The target is a bacterial sarcosine/dimethylglycine N-methyltransferase.

Target sequence: MDKEYHSGRKTKKSLIYRLNRRTKEAIDSIEKHFSGSPSLILDLGAADGLMPGMIKNMYPSALCIGVESSKELIETNTDRRITLLHGNANNLTMDSNTVDIVLAAAVIEHMPDPEKFLREAKRALKPHGLIILTSPVPFREKAATMVGHLRDEQHCNEIIYLLISF

Starting nanobody: EVQLVESGGGLVQAGGSLRLSCAASGSVSSIQASGWYRQAPGKQRVVVASIQDSGSTKYSNSVKGRFTISRDNAKNTVYLQMNSLKPEDTAVYYCWLVLRSFRLYWGQGTQVTVSS

The two are predicted to dock like this:
Amino acid sequence: MDKEYHSGRKTKKSLIYRLNRRTKEAIDSIEKHFSGSPSLILDLGAADGLMPGMIKNMYPSALCIGVESSKELIETNTDRRITLLHGNANNLTMDSNTVDIVLAAAVIEHMPDPEKFLREAKRALKPHGLIILTSPVPFREKAATMVGHLRDEQHCNEIIYLLISF
Amino acid sequence: EVQLVESGGGLVQAGGSLRLSCAASGSVSSIQASGWYRQAPGKQRVVVASIQDSGSTKYSNSVKGRFTISRDNAKNTVYLQMNSLKPEDTAVYYCWLVLRSFRLYWGQGTQVTVSS
């Protein structure tokens, strides 16, 4: 692991700023595209749970479940309102039509089969549910192309790819 | 497949206690986490409590100190002991669980009514 900060003396303020921007973009997308209030939000690659905690502030009625592969990051979480589970998002299987919102922030670039992951996430979505994605700039074109193919093939708009500039 | 059955709900006077059970049956492997949500009349479903396989528990602020979540792994059952009940605790209580295989299941709900 490298820190999200570069290897020099990088302040935690820069990391928090980027996290806040990513979270605000996700919330704005939910407000724009999701009708009503979400009941179940699944954050894949939740890290220490800061993002799902901020999401929970906006949607206190939603069940917020995060999945994270680092037990160390999970153990730093103190937010009583969310559930962080140890696991690999690549092997996540859920019942169909279960989740209102899937958040996949900066996780898809690490997957061996990102299209399979997105199809599984889509299967788990309730009607009118959303998948909200972000990725680092170097992965942007691949992610956008993949999302475009899935939208065309499945005639759906529930997959939202966020361009996040810092 | 796994089926979740909640039980133990009912009518109770304020200040009383109830114990909810959520029994998992079927092809139940190791449970990684489970918990309870509730939905009061006219409101959306909200967090009550959760427990992980480590034994770590979490409670919403509205129930902390009054409710206790626990698990019996031999019976694949999660419990919610609810003490000092208030009319504001009136709701349908839903359990959920996730297996180590990351299959997520929900119960059908059990009604709790607390009269003043």
């Amino acid at each position: 692991m490298d820190k999200e900060y570069h290897s020099g003396r990088k302040t935690k303020k820069s990391l928090i700023y980027r996290l806040n921007r990513r979270t605000k973009e996700a919330i704005d997308s939910i407000e724009k595209h999701f009708s009503g209030s979400p009941s179940l939000i699944l954050d894949l690659g939740a890290a220490d749970g800061l993002m799902p905690g901020m999401i929970k502030n906006m949607y206190p009625s939603a069940l917020c479940i995060g999945v994270e592969s680092s037990k160390e990051l999970i153990e730093t979480n103190t937010d009583r309102r969310i559930t962080l589970l140890h696991g690999n998002a690549n092997n996540l299987t859920m019942d169909s039509n279960t989740v209102d919102i899937v958040l996949a922030a900066a996780v898809i670039e690490h997957m061996p089969d990102p299209e399979k992951f997105l199809r599984e996430a889509k299967r788990a979505l309730k009607p009118h549910g959303l998948i909200i994605l972000t990725s680092p700039v170097p992965f942007r074109e691949k992610a956008a192309t993949m999302v475009g193919h899935l939208r065309d093939e499945q005639h759906c708009n529930e997959i939202i790819y966020l361009l996040i500039s810092f | 497949e796994v089926q979740l059955v909640e039980s133990g709900g009912g009518l109770v006077q304020a200040g009383g206690s109830l114990r909810l059970s959520c029994a998992a049956s079927g092809s139940v492997s190791s449970i990684q986490a489970s918990g309870w949500y509730r939905q009061a009349p006219g409101k959306q479903r909200v967090v009550v409590a959760s427990i992980q396989d480590s034994g770590s528990t979490k409670y919403s602020n509205s129930v902390k100190g009054r409710f206790t979540i626990s698990r019996d792994n031999a019976k694949n059952t999660v419990y919610l002991q609810m003490n000092s009940l208030k009319p504001e605790d009136t709701a349908v209580y839903y359990c959920w669980l996730v297996l180590r295989s990351f299959r997520l299941y929900w119960g059908q709900g059990t009604q709790v009514t607390v009269s003043s």

All structures and outcomes here come from computer prediction, with nothing measured in the laboratory.

## Mutant 1: Q32R

Q: What does Q32R, in the binder's CDR1, do?

A: Computed binding goes up, and this mutant becomes the parent. Arg32 keeps glutamine's hydrogen bond to the backbone of target His86 and also lies against target Leu85, probably thanks to its longer side chain. Elsewhere, binder Arg103 gains a salt bridge with target Asp95.

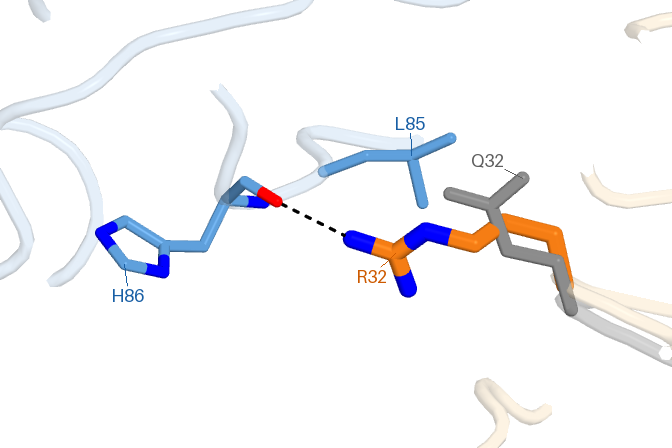
Q32R near target Leu85 and His86, with the old binder overlaid on the new pose, the old side chain gray, the new one orange and target residues blue. Dashes in these pictures mark polar contacts in a single prediction; the text goes by what most predictions agree on, which may be fewer bonds.

## Mutant 2: S50Y, W96F, L104Y

Q: How does S50Y in CDR2 fare with W96F and L104Y in CDR3?

A: The mutant is inferior by the score, so the parent stays. Tyr50 reaches target Thr83, Leu84 and Leu85, and Tyr104 keeps leucine's partners, but the smaller Phe96 loses target Leu63. The pose shifts, breaking binder Arg32's hydrogen bond to target His86. No single swap can be blamed.

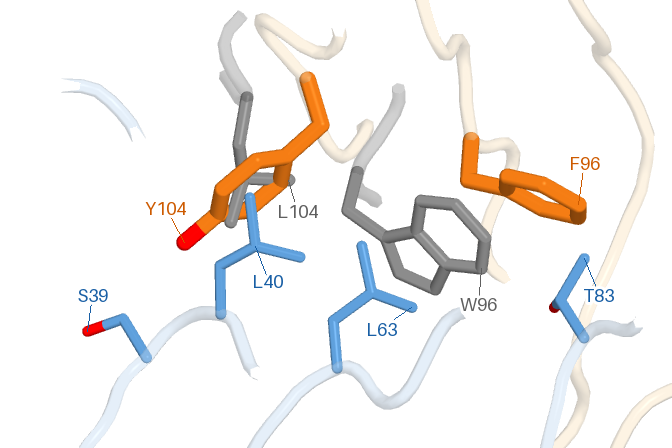
L104Y and W96F with target Ser39, Leu40, Leu63 and Thr83.

## Mutant 3: F102R

Q: What happens when F102R puts a positive charge in CDR3?

A: Computed binding is essentially unchanged, and the parent is kept. Phe102 sits among target Leu42, Val67, Leu85, Leu92 and Met94. In a different pose, Arg102 meets target Ile74, Leu85 and His86 and forms backbone hydrogen bonds. The tie may reflect this alternative arrangement more than any tolerance for charge in the hydrophobic pocket.

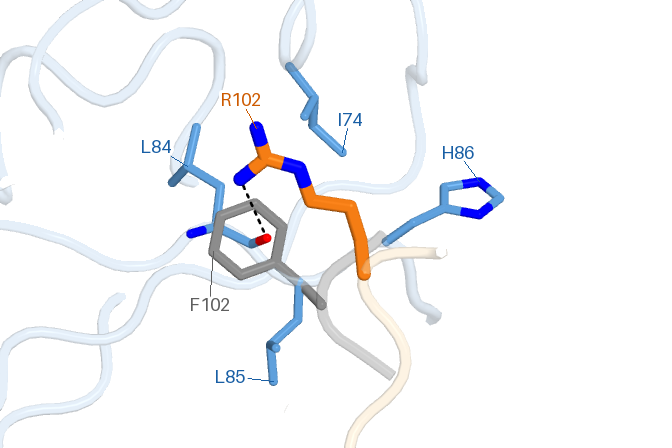
F102R with target Ile74, Leu84, Leu85 and His86, the old binder overlaid on the new pose.

## Mutant 4: R32P, S101Y, F102L

Q: What comes of combining R32P in CDR1 with S101Y and F102L in CDR3?

A: Computed binding goes down, and the swaps are dropped. Pro32 loses the hydrogen bond to target His86. Tyr101 keeps the backbone pairing with target Asp95 but lacks serine's side-chain bond to it, while Leu102 reaches only target Leu42 and Met94. Any of these losses could contribute.

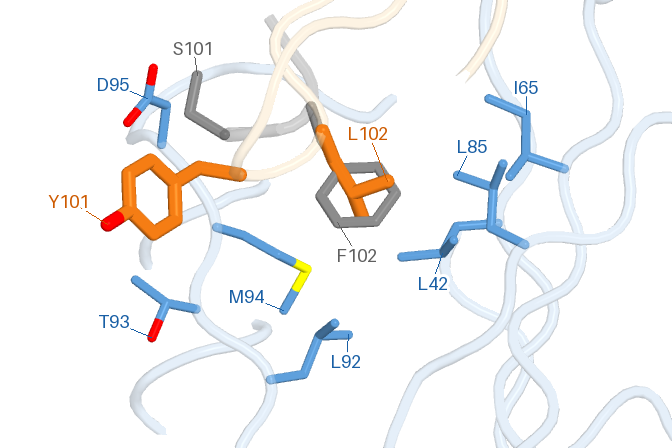
F102L and S101Y with target residues including Leu42, Thr93, Met94 and Asp95.

## Mutant 5: S30N

Q: What is the effect of S30N in CDR1?

A: It is superior by the score and gives the new parent. Neither serine nor asparagine holds a steady contact with the target here, so the contacts do not explain the gain.

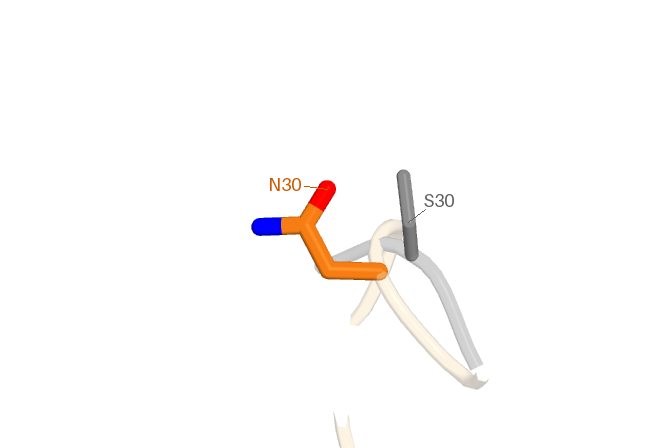
S30N, with no target residue near enough to draw.

## Mutant 6: F102L

Q: How does F102L in CDR3 do by itself?

A: Computed binding goes down sharply, so Phe102 stays. Leucine still touches target Leu42 and Met94 but loses Val67 and Leu92. Being hydrophobic is apparently not enough, since the pocket seems to need the reach of a broad ring.

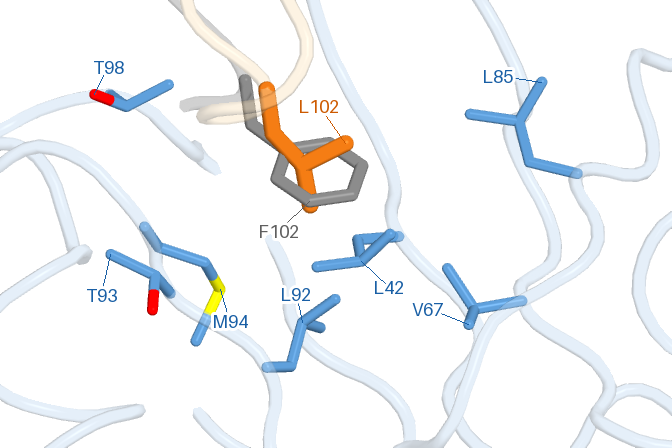
F102L amid target residues including Leu42, Val67, Leu92 and Met94.

## Mutant 7: L104F

Q: What if L104F adds a ring to CDR3?

A: The result is inferior by the score and is set aside. Phe104 keeps target Leu40 and trades Leu63 for Leu42, Ile65 and Met94. Binder Arg103 and Trp106 lose hydrogen bonds to target Asn97 and Ser39, respectively, suggesting that the ring fits at its neighbors' expense.

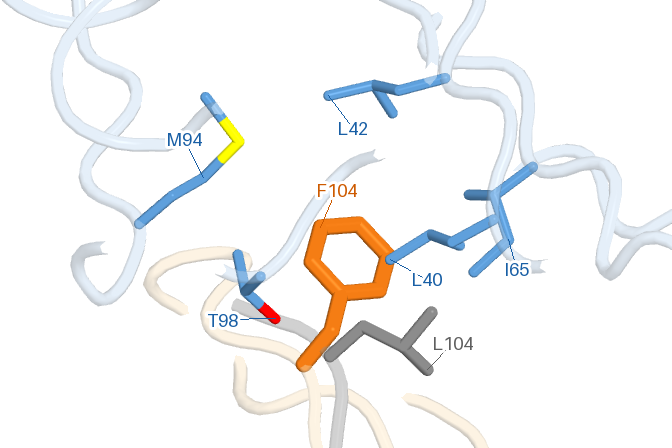
L104F with target Leu40, Leu42, Ile65, Met94 and Thr98, the old binder overlaid on the new pose.

## Mutant 8: S50F

Q: How does S50F in CDR2 compare with the parent?

A: It is far inferior by the score, and Ser50 remains. Serine only grazes target Thr83, whereas phenylalanine rests against it. However, the pose shifts, and binder Arg32 and Tyr37 lose their hydrogen bonds to target His86 and Lys56. The same losses accompany S50Y in mutant 2, so a ring here probably displaces the binder.

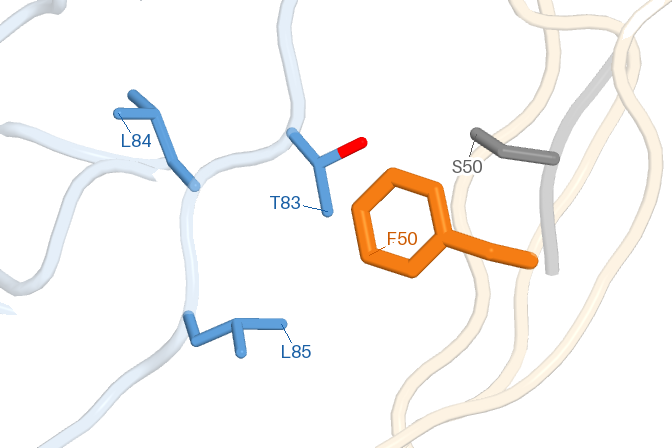
S50F beside target Thr83, Leu84 and Leu85.

## Mutant 9: F102E

Q: What follows when F102E brings a negative charge to CDR3?

A: Computed binding goes down steeply, and the parent stands. The mutant cannot be placed reliably, so its contacts are unknown. Phe102 lies among target Leu42, Val67, Leu92 and Met94, where a carboxylate would probably shed water with little compensation.

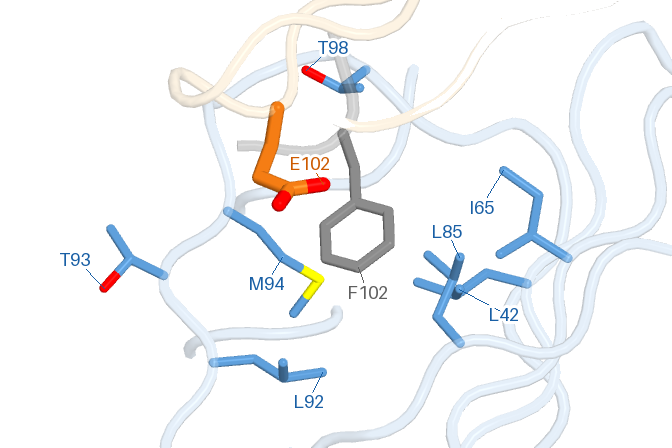
F102E overlaid on the parent's pose, with target residues including Leu42, Leu92 and Met94.

## Mutant 10: V98A

Q: What does shortening a CDR3 side chain with V98A do?

A: Computed binding goes down, so the swap is not kept. Valine sits against target Ile65, which alanine hardly reaches, likely loosening the hydrophobic fit. Binder Arg103 and Trp106 also lose hydrogen bonds.

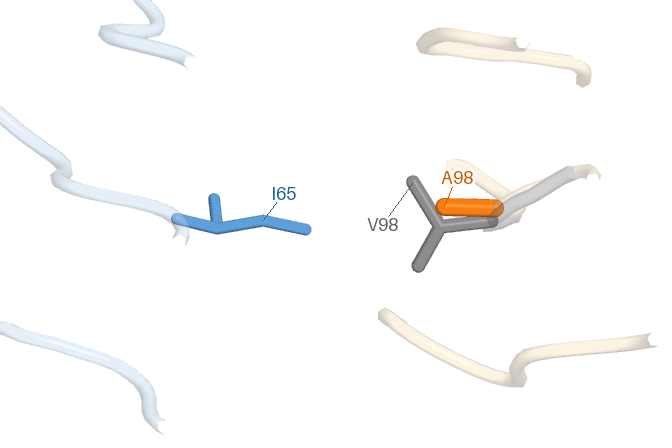
V98A next to target Ile65.

## Mutant 11: S101F, F102Y, R103V

Q: How do the adjacent CDR3 swaps S101F, F102Y and R103V fare?

A: Together they are inferior by the score and are discarded. Tyr102 keeps the pocket contacts, and Phe101 spreads over target Thr93, Met94 and Asp95. Yet Asp95 loses both its side-chain hydrogen bond from binder Ser101 and its salt bridge with binder Arg103. The added nonpolar contact seems not to repay these polar losses.

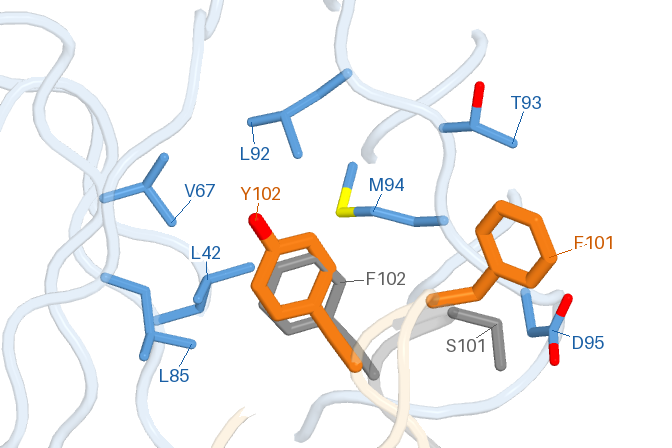
F102Y and S101F with target residues including Leu42, Val67, Met94 and Asp95.

## Mutant 12: R32Q, V98T, F102I

Q: What results from R32Q in CDR1 plus V98T and F102I in CDR3?

A: Computed binding goes far down, leaving the parent in place. Gln32 still bonds to target His86, Thr98 moves from target Ile65 to Leu85, and Ile102 retains only target Leu92. Losing the ring is a plausible cause given mutant 6, but the first mutant's gain is also undone.

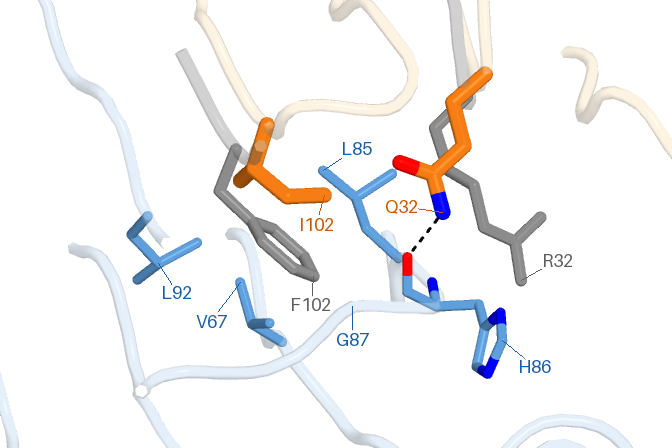
F102I and R32Q with target Val67, Leu85, His86, Gly87 and Leu92, the old binder overlaid on the new pose.

## Mutant 13: R32N, K58N, R100E

Q: What about R32N in CDR1, K58N in CDR2 and R100E in CDR3?

A: This mutant is far inferior by the score and is not kept. Asn32 loses the bond to target His86, and Asn58 loses those to target Asn77, Asp79 and Ile82. Binder position 100 only brushes the target before and after. The pose shifts, perhaps because both asparagines are too short to anchor it.

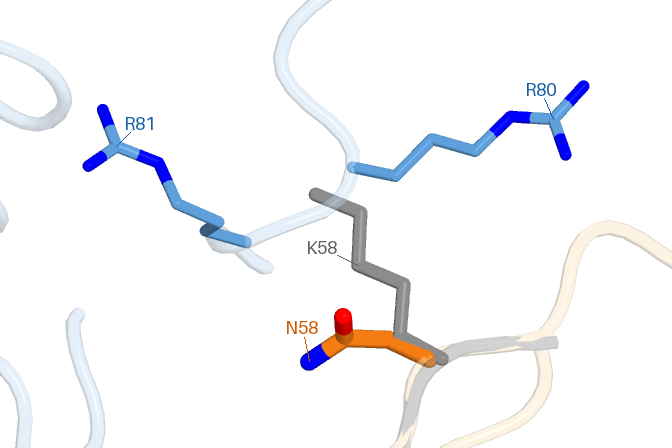
K58N with target Arg80 and Arg81, the old binder overlaid on the new pose.

## Mutant 14: K58H

Q: What does K58H in CDR2 do alone?

A: Computed binding goes down greatly, so Lys58 stays. Histidine still touches target Arg80 but loses the hydrogen bonds to target Asn77 and the backbones of Asp79 and Ile82. Lysine's long, flexible chain and charged tip seem suited to gathering oxygen atoms in this loop.

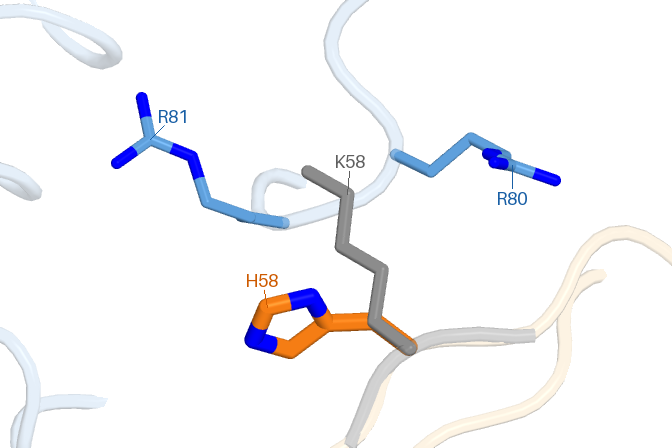
K58H with target Arg80 and Arg81, the old binder overlaid on the new pose.

## Mutant 15: R32M, Y59W, L104D

Q: Where do R32M in CDR1, Y59W in CDR2 and L104D in CDR3 lead?

A: The mutant is far inferior by the score and is dropped. No trustworthy pose emerges, so any explanation is tentative. Methionine's side chain cannot replace arginine's bond to target His86, and aspartate would bring charge to target Leu40 and Leu63. Binder Tyr59 only skims target Arg80 in the parent.

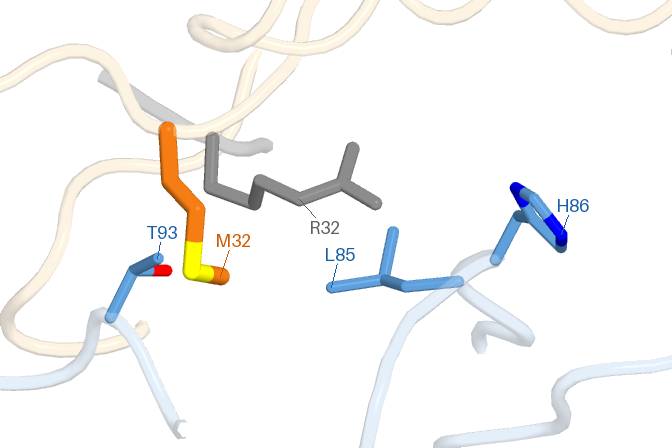
R32M with target Leu85, His86 and Thr93.

## Mutant 16: R103Q

Q: How does the binder respond to R103Q in CDR3?

A: Computed binding goes down by a wide margin, and Arg103 is retained. Arginine forms a salt bridge with target Asp95 and hydrogen bonds to the backbones of Ser96 and Asn97. Glutamine merely leans on target Thr98, which suggests that charge and reach both matter.

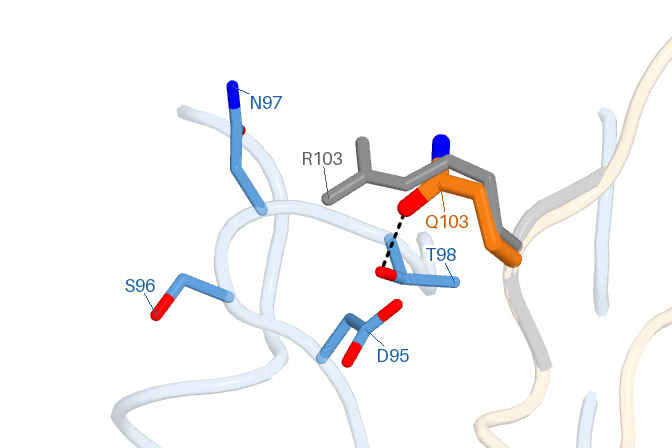
R103Q beside target Asp95, Ser96, Asn97 and Thr98.

## Mutant 17: S56K, V98L, S101T

Q: What happens with S56K in CDR2 alongside V98L and S101T in CDR3?

A: Computed binding goes up, and all three swaps are carried forward. Binder Lys56 forms a salt bridge with target Glu75, where serine had no stable contact. Leu98 stays against target Ile65, and Thr101 preserves serine's bonds to target Asp95. The salt bridge is a plausible source of the gain, though no mutant isolates it.

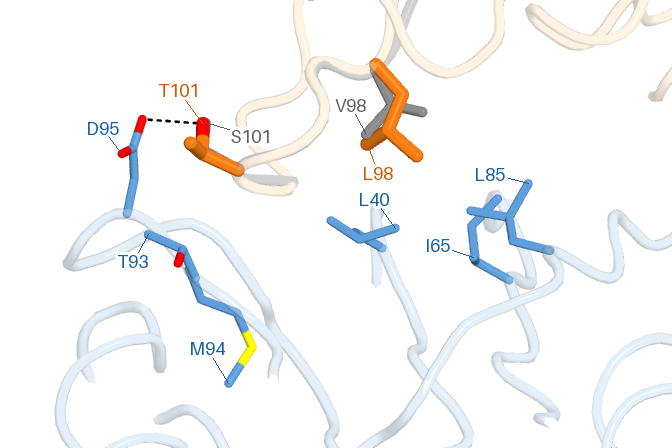
S101T and V98L with target residues including Ile65, Met94 and Asp95.

## The final design

Mutant 17 is the best overall. It carries S30N, Q32R, S56K, V98L and S101T, has a confidently predicted interface, and is far superior to the start by the score.

Final sequence: EVQLVESGGGLVQAGGSLRLSCAASGSVSNIRASGWYRQAPGKQRVVVASIQDSGKTKYSNSVKGRFTISRDNAKNTVYLQMNSLKPEDTAVYYCWLLLRTFRLYWGQGTQVTVSS

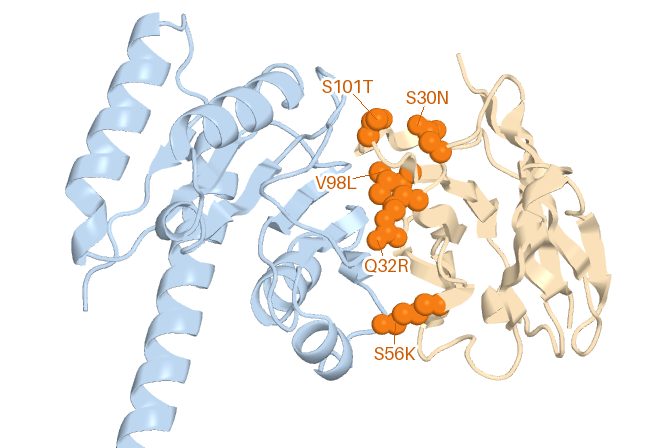
The whole final complex, with the target pale blue, the binder pale orange and side chains that differ from the start as orange spheres.

## What this target wants

The predictions favor a hydrophobic CDR3 core. Binder Phe102 fills the pocket of target Leu42, Val67, Leu92 and Met94. Binder Leu104 covers target Leu40 and, with binder Trp96, Leu63, while valine or leucine at binder position 98 meets target Ile65.

Around that core, they favor long, positive binder side chains: Arg103 at target Asp95, Lys58 at the target loop from Asn77 to Ile82, Arg32 at target Leu85 and His86, and possibly Lys56 at target Glu75. A small hydroxyl residue at binder position 101 appears to suit target Asp95, and binder Asn30 helps for unexplained reasons.

In the binder, the predictions disfavor leucine or glutamate at 102, a ring at 50 or 104, alanine at 98, and swaps that give up the polar bonds of Lys58 or Arg103.